# A nanobody against the strand face of an arrestin-like domain

## Target, binder and site

The target is an arrestin-like N-terminal domain-containing protein from an unclassified Planctomycetota bacterium; the chain used here may be one domain of it.

Target sequence: MAKLGIELNGNKTVFAPGEPVEGRIEWHLDANPTALELSLLWYTSGKGTRDVGLCGTHRVEHPGSFGSDNFRFTLPPGPYSFSGRLISLIWTLELTSTPGDETVRQEIVLSPTGKEITLPAISPMPSGQDEPS

The binder is a nanobody of 119 residues, numbered sequentially along the chain rather than by an antibody scheme.

Starting nanobody sequence: QVQLQESGGGLVQSGGSLRLSCAASRNAFYLHTMGWYRQAPGNQRELVASIRLSGSTDYVDSVKGRFTISRDIAENTVYLQMNSLNPEDTAVYYCKGQNTYRNELLRYWGKGTQVTVSS

Backbone model:
Amino acid sequence: MAKLGIELNGNKTVFAPGEPVEGRIEWHLDANPTALELSLLWYTSGKGTRDVGLCGTHRVEHPGSFGSDNFRFTLPPGPYSFSGRLISLIWTLELTSTPGDETVRQEIVLSPTGKEITLPAISPMPSGQDEPS
Amino acid sequence: QVQLQESGGGLVQSGGSLRLSCAASRNAFYLHTMGWYRQAPGNQRELVASIRLSGSTDYVDSVKGRFTISRDIAENTVYLQMNSLNPEDTAVYYCKGQNTYRNELLRYWGKGTQVTVSS
Repeated sequence: MAKLGIELNGNKTVFAPGEPVEGRIEWHLDANPTALELSLLWYTSGKGTRDVGLCGTHRVEHPGSFGSDNFRFTLPPGPYSFSGRLISLIWTLELTSTPGDETVRQEIVLSPTGKEITLPAISPMPSGQDEPS
Repeated sequence: QVQLQESGGGLVQSGGSLRLSCAASRNAFYLHTMGWYRQAPGNQRELVASIRLSGSTDYVDSVKGRFTISRDIAENTVYLQMNSLNPEDTAVYYCKGQNTYRNELLRYWGKGTQVTVSS
């Protein structure tokens, strides 16, 4: 079974500005991808303007069908995570394989103090649609 | 509910150019990966080009150097600039969008737009 994984050091998911986001990615795929790409980014969700910010990318060229690799990102001063009544700002790591559509995400929190908080519930995304063919 | 609407297809002579557009419905969702697939009669649907949130792109070999995928993140829209078209590019072109929710892949397809390249 094809599998992608993101493991954060110490299972840490809440961070302050400037803190390193460190961990490792793991993969066990049915075929050799050309590349794996791990991105650290934020996006808005809700009724407001859709916006995205890319913080960093970690790319593994010709990784083979299985393996692991370490990563480290440094978080910027902002924007901070929040969950509002109409709009939320969500930070996430996203690991994808190329080619293909294998992907996995790991949400994190960027807060002013870096202290553990309960991340507010985020509205579910709509279900995907079946392929037209 | 996310809906994808393609436009820009049509009839063009060999050597010509077309620009396809695909707009996702304006909703709360952001599509992490968008792309174009095509299907000629009697063939399986194949990837043409994709673009990820990071800006990374993939192309099938037969279109490299001739087609360029791009996106407008704020408008949740993806484009395919097709240059140096030949009759083998004739197909229905489908827009695809992808998200991941709680580690589950969600896929969205447009209804397709016809591209016909005459010799």

Everything said here about structure and binding is computed, not measured.

The modelled site is mostly β-strand surface, with a loop at Arg50 and another at Pro99 and Gly100. It mixes charges closely: Glu37, Glu94, Asp101 and Glu102 are acidic, while Arg50 and Arg105 are basic. Between them lie small or greasy patches such as Leu41, Val52, Thr96 and Thr98. In the starting model, the binder's CDR2 serines, Ser54 and Ser56, hydrogen-bond to target Glu37, and its CDR3 Lys96 forms a salt bridge with target Asp101.

## CDR1 and CDR2 near the two loops

The first design carries p.Tyr30Leu, in CDR1. It is predicted to strengthen binding greatly and becomes the best design so far. Tyr30 makes only slight contact with target Arg50, whereas Leu30 packs against both Arg50 and Tyr43. A compact, greasy side chain may suit this spot better than a tyrosine, but the whole modelled pose also shifts, so the gain may not belong to this contact alone.

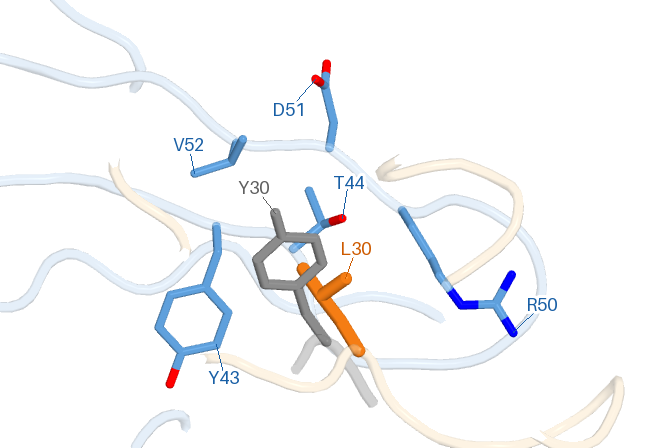
Close-up of p.Tyr30Leu, with the old side chain in gray, the new one in orange and target residues Tyr43, Thr44, Arg50, Asp51 and Val52 in blue. The close-ups each come from a single predicted structure, whose polar contacts are dashed; the discussion ignores those that don't recur across predictions.

Next comes p.Asp58Glu, at the end of CDR2. Predicted binding is about unchanged, and the edit is not kept. Asp58 hydrogen-bonds to target Thr98 and packs against it. Glu58 still packs on Thr98, adds Pro99, and exchanges the old hydrogen bond for one to the backbone of Gly100. The longer acid seems to trade one set of contacts for a similar one.

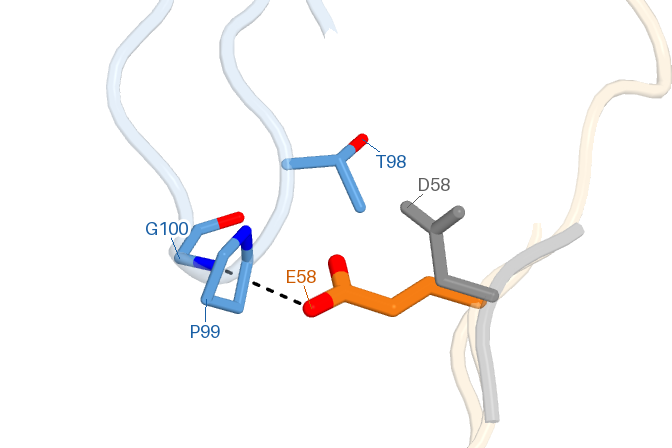
Close-up of p.Asp58Glu beside target residues Thr98, Pro99 and Gly100.

## CDR3 beside Asp101 and Arg105

The edit p.Arg107Asp reverses a charge in CDR3. It is predicted to leave binding about the same, so Arg107 stays. Arg107 forms a salt bridge with target Asp101, and Asp107 has no lasting contact. That loss alone would be expected to hurt, but the pose shifts: binder Arg52 gains a hydrogen bond to the backbone of target Gly100, while His32 loses one to Glu94. Gains and losses elsewhere possibly cancel out.

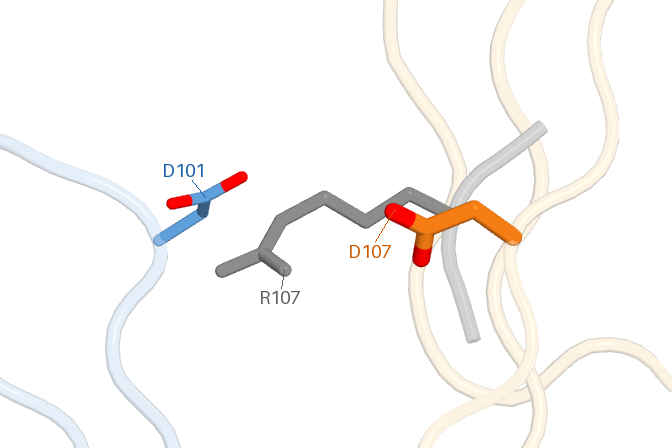
Close-up of p.Arg107Asp beside target residue Asp101.

With p.Thr100Val, also in CDR3, the design is predicted to strengthen binding and becomes the new best. Both residues make a backbone hydrogen bond to target Arg105, but Val100 also packs on Thr103 and Arg105. The likely benefit is a greasier side chain of nearly the same size. Around it, binder Lys96 and Arg107 lose their salt bridges with target Asp101, while Arg52 gains one.

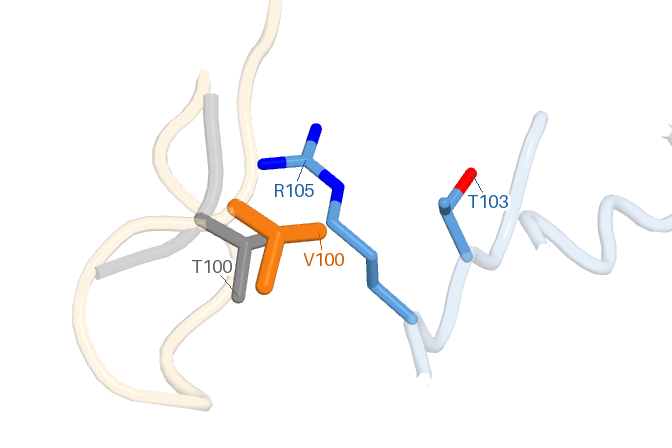
Close-up of p.Thr100Val beside target residues Thr103 and Arg105.

## The centre of the site, from Glu37 to Arg105

Two edits arrive together in p.His32Asp + p.Arg52Leu, one in CDR1 and one in CDR2. The pair is predicted to strengthen binding and is carried forward. His32 packs on target Tyr43, Glu94 and Arg105 and hydrogen-bonds to the last two; Asp32 instead forms a salt bridge with Arg105, though it sits near the like charge of Glu94. Arg52 gives up salt bridges with Glu37 and Asp101, but Leu52 keeps the packing on Glu37 and Thr96. Losing Arg52 also removes a like charge near target Arg59, which may help. The two effects cannot be separated.

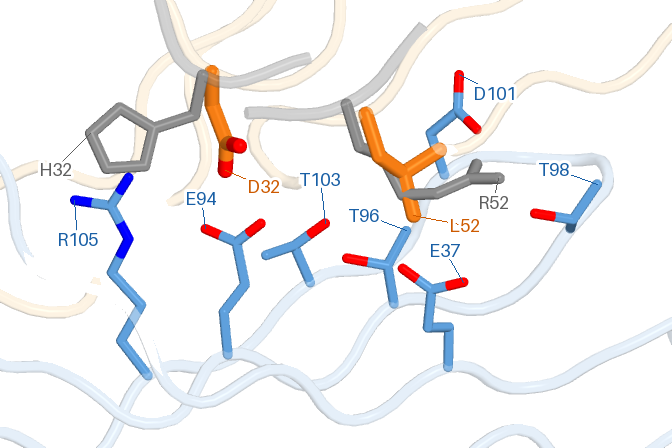
Close-up of p.His32Asp + p.Arg52Leu beside target residues Glu37, Glu94, Thr96, Asp101 and Arg105.

The design p.Ser54Ala + p.Val100Thr changes CDR2 and returns position 100 to its original residue. It is predicted to weaken binding greatly, and the best design so far stands. Ser54 hydrogen-bonds to target Glu37, which Ala54 cannot do through its side chain. Thr100 has only slight contact with Thr103 and Arg105, where Val100 packs. Both changes plausibly cost something, but their shares are unknown.

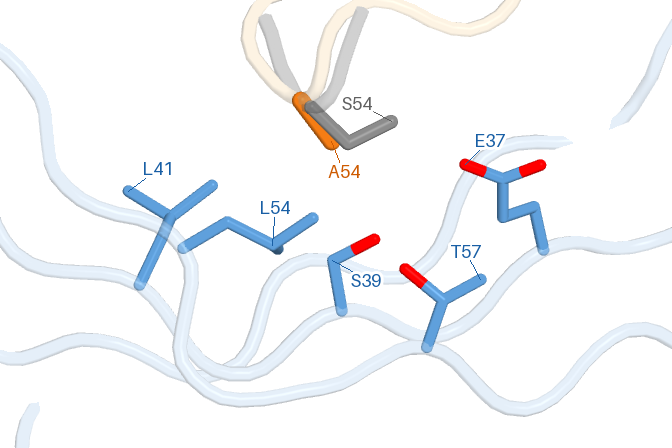
Close-up of p.Ser54Ala beside target residues Glu37, Ser39, Leu41, Leu54 and Thr57.

## Thr33 and its neighbours

In p.Thr33Ile, a CDR1 residue becomes larger and fully greasy. The edit is predicted to weaken binding greatly and is dropped. The contacts do not explain why, since Thr33 and Ile33 both pack on target Asp101. One possibility is that a bulkier, nonpolar side chain fits poorly beside an acid.

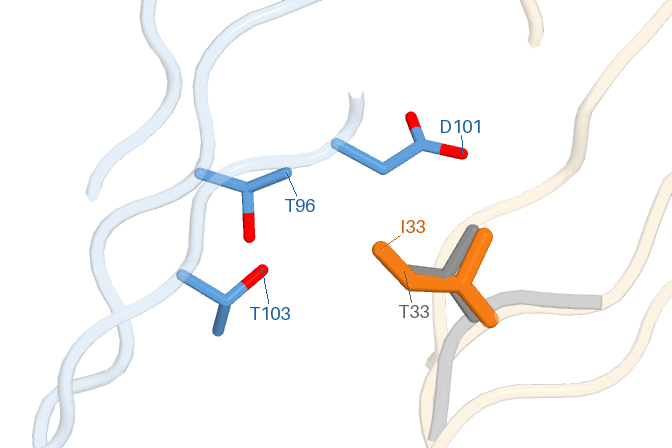
Close-up of p.Thr33Ile beside target residues Thr96, Asp101 and Thr103.

The pair p.Asp32Asn + p.Leu53Ile is predicted to weaken binding, and neither edit is kept. Asn32 gains a hydrogen bond to target Glu94 and packs on it, but loses the salt bridge Asp32 makes with Arg105. The missing negative charge is a reasonable suspect. Ile53 packs on the same Leu41 and Val52 as Leu53, so its part is unclear, and no single-edit design settles the matter.

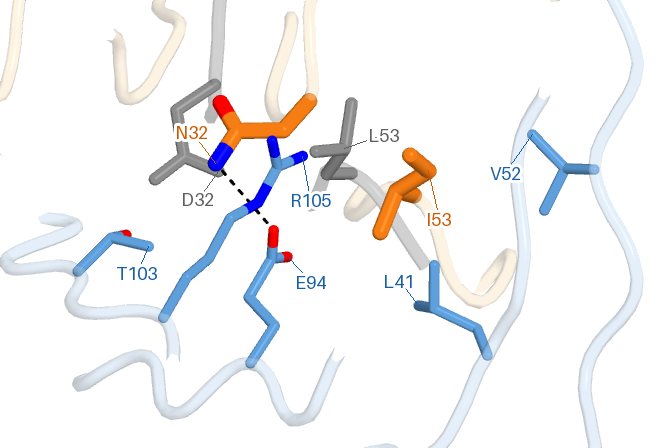
Close-up of p.Asp32Asn + p.Leu53Ile beside target residues Leu41, Val52, Glu94, Thr103 and Arg105.

Then p.Thr33Asn + p.Leu105Glu alters CDR1 and CDR3 at once. It is predicted to weaken binding greatly, leaving the best design so far in place. Asn33 swaps packing on target Asp101 for a hydrogen bond to Thr103. Leu105 packs on Glu102, while Glu105 puts a like charge close to it. That repulsion probably contributes, and binder Arg107 also loses its salt bridge with Glu102, but the pair leaves the blame shared.

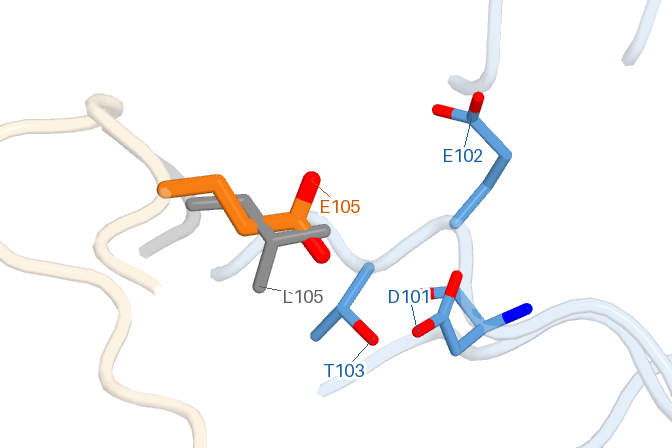
Close-up of p.Leu105Glu beside target residues Asp101, Glu102 and Thr103.

A further pair, p.Phe29Tyr + p.Leu52Thr, is also predicted to weaken binding greatly and is not carried forward. Position 29 has little contact with the target either way. Leu52 packs on target Glu37 and Thr96, but the smaller, more polar Thr52 only grazes Glu94 and Thr96. Lost greasy packing at position 52 may explain much of the drop, though the pair does not prove it.

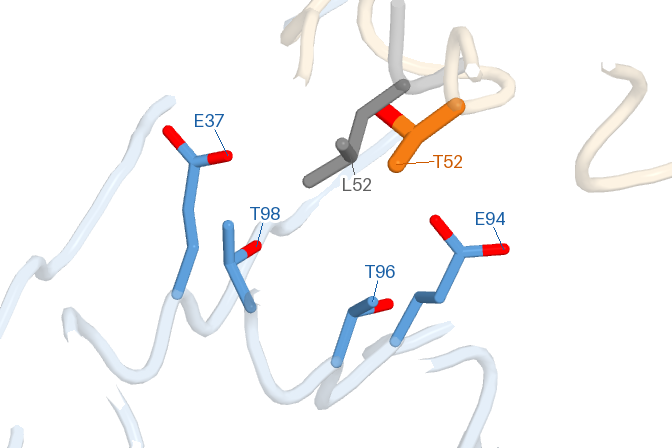
Close-up of p.Leu52Thr beside target residues Glu37, Glu94, Thr96 and Thr98.

## CDR3 side chains facing Asp101 and Glu102

Position 107 is changed again, now alone and in the current background, by p.Arg107Ile. The design is predicted to weaken binding greatly, so the arginine remains. Arg107 forms a salt bridge with target Glu102 and hydrogen-bonds to the backbone of Gly100; Ile107 keeps no lasting contact. Losing these polar contacts likely matters here, even though p.Arg107Asp was nearly neutral in an earlier background with a shifted pose.

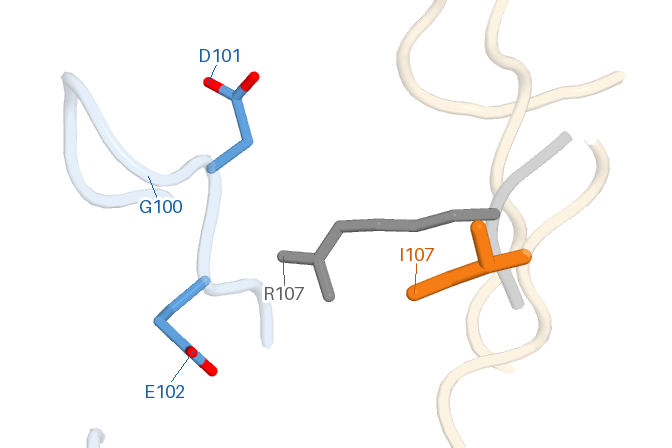
Close-up of p.Arg107Ile beside target residues Gly100, Asp101 and Glu102.

The edit p.Gln98Gly removes a CDR3 side chain altogether. It is predicted to weaken binding greatly and is rejected. Gln98 hydrogen-bonds to target Thr103 and to the backbone of Asp101, and Gly98 has no side chain to replace either bond. That loss is the simplest explanation.

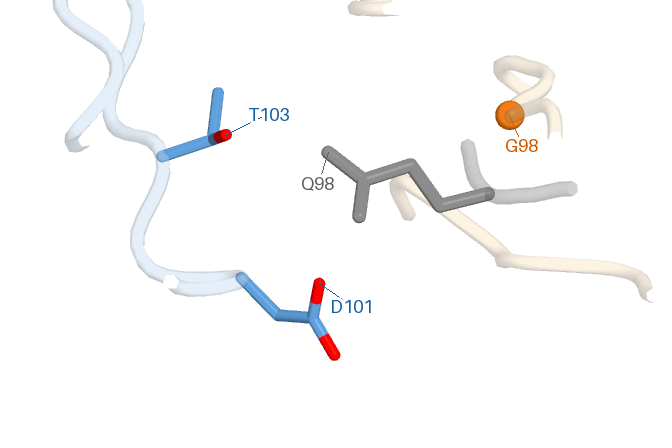
Close-up of p.Gln98Gly beside target residues Asp101 and Thr103.

## The rim at positions 27, 58 and 105

In p.Asn27Ser + p.Asp58Tyr, CDR1 and CDR2 change together. The design is predicted to strengthen binding and becomes the best so far. Position 27 goes from no lasting contact to a slight one with target Arg50. Asp58 forms a salt bridge with Arg59 and packs on Thr98; Tyr58 gives up the charge but packs on Thr34, Thr98 and Pro99. Its broad aromatic ring may account for the gain, although the pair does not isolate it.

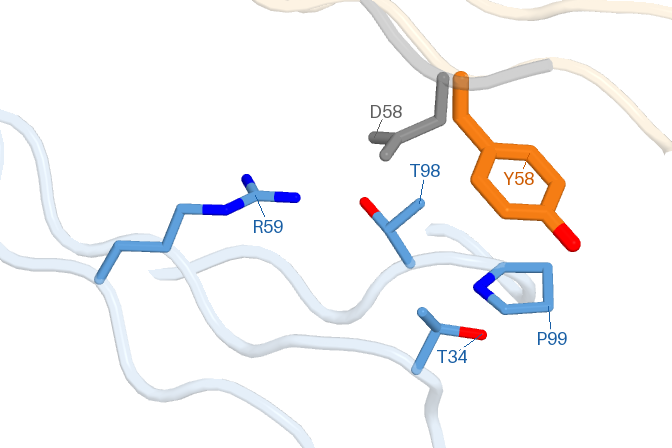
Close-up of p.Asp58Tyr beside target residues Thr34, Arg59, Thr98 and Pro99.

The design p.Ser27Asn + p.Leu105Tyr restores the original residue at position 27 and enlarges one in CDR3. It is predicted to weaken binding greatly, and both edits are left out. Asn27 still makes only slight contact. Tyr105 hydrogen-bonds to the backbone of target Thr103 and packs there, but loses Leu105's packing on Glu102, and binder Arg107 loses its salt bridge with Glu102. The larger ring may disturb this corner, though the edits were not tested apart.

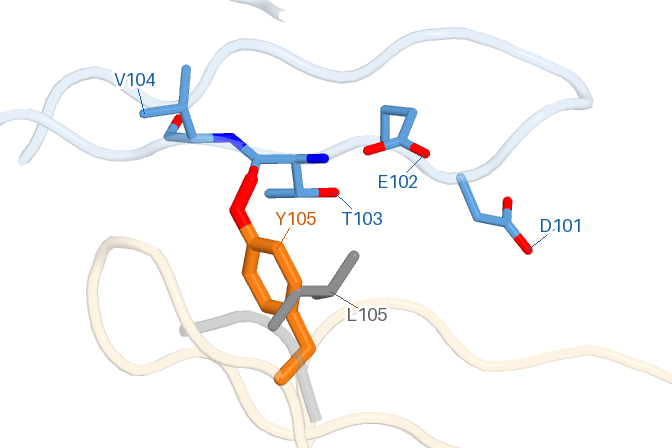
Close-up of p.Leu105Tyr beside target residues Asp101, Glu102, Thr103 and Val104.

With p.Ser27Tyr alone, predicted binding is about the same, and Ser27 stays. Both residues only graze target Arg50, so the extra size appears to bring little new contact.

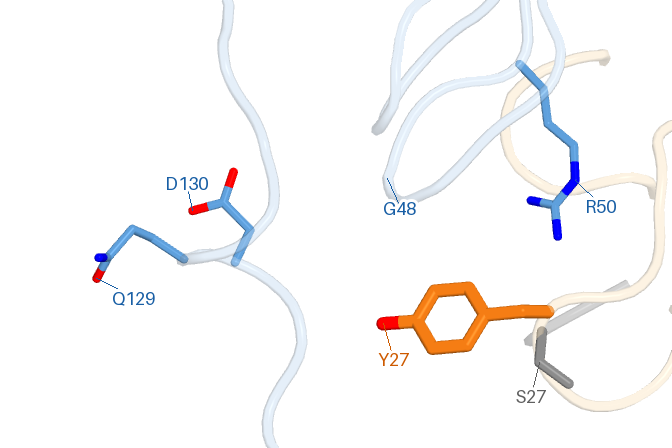
Close-up of p.Ser27Tyr beside target residues Gly48, Arg50, Gln129 and Asp130.

## The best design as a whole

The best design overall is the one carrying p.Asn27Ser, p.Tyr30Leu, p.His32Asp, p.Arg52Leu, p.Asp58Tyr and p.Thr100Val. It is predicted to bind much more strongly than the starting nanobody, with a confidently modelled interface.

Best design sequence: QVQLQESGGGLVQSGGSLRLSCAASRSAFLLDTMGWYRQAPGNQRELVASILLSGSTYYVDSVKGRFTISRDIAENTVYLQMNSLNPEDTAVYYCKGQNVYRNELLRYWGKGTQVTVSS

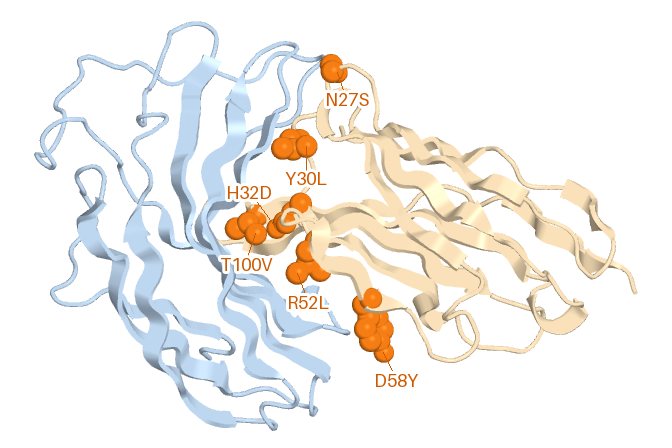
The whole complex, with the target in pale blue, the binder in pale orange and the side chains that differ from the start as orange spheres.

## What this target wants from a binder

The predictions favor greasy side chains on the less polar patches: Leu30 by target Arg50, Leu52 over Glu37 and Thr96, Leu53 on Leu41 and Val52, and Val100 against Thr103 and Arg105. Tyr58 adds aromatic packing near Thr98 and Pro99. The support is firmest for Leu30 and Val100, whose gains came from single edits; the cases for Leu52 and Tyr58 rest on paired ones.

Polar and charged side chains are favored where they have a clear partner. Gln98 has the best support, and Arg107 matters in the later background. Asp32 pairs with target Arg105 and Ser54 with Glu37, but both were tested only alongside other edits. Lys96 and Ser56 make matching contacts with Asp101 and Glu37 and were never changed.

The predictions advise against isoleucine at position 33, and against stripping the side chain from position 98. They also caution against glutamate or tyrosine in place of Leu105, with the doubt that each came with a second edit. Position 27 looks tolerant, since serine and tyrosine are predicted to perform alike, so effort is better spent elsewhere.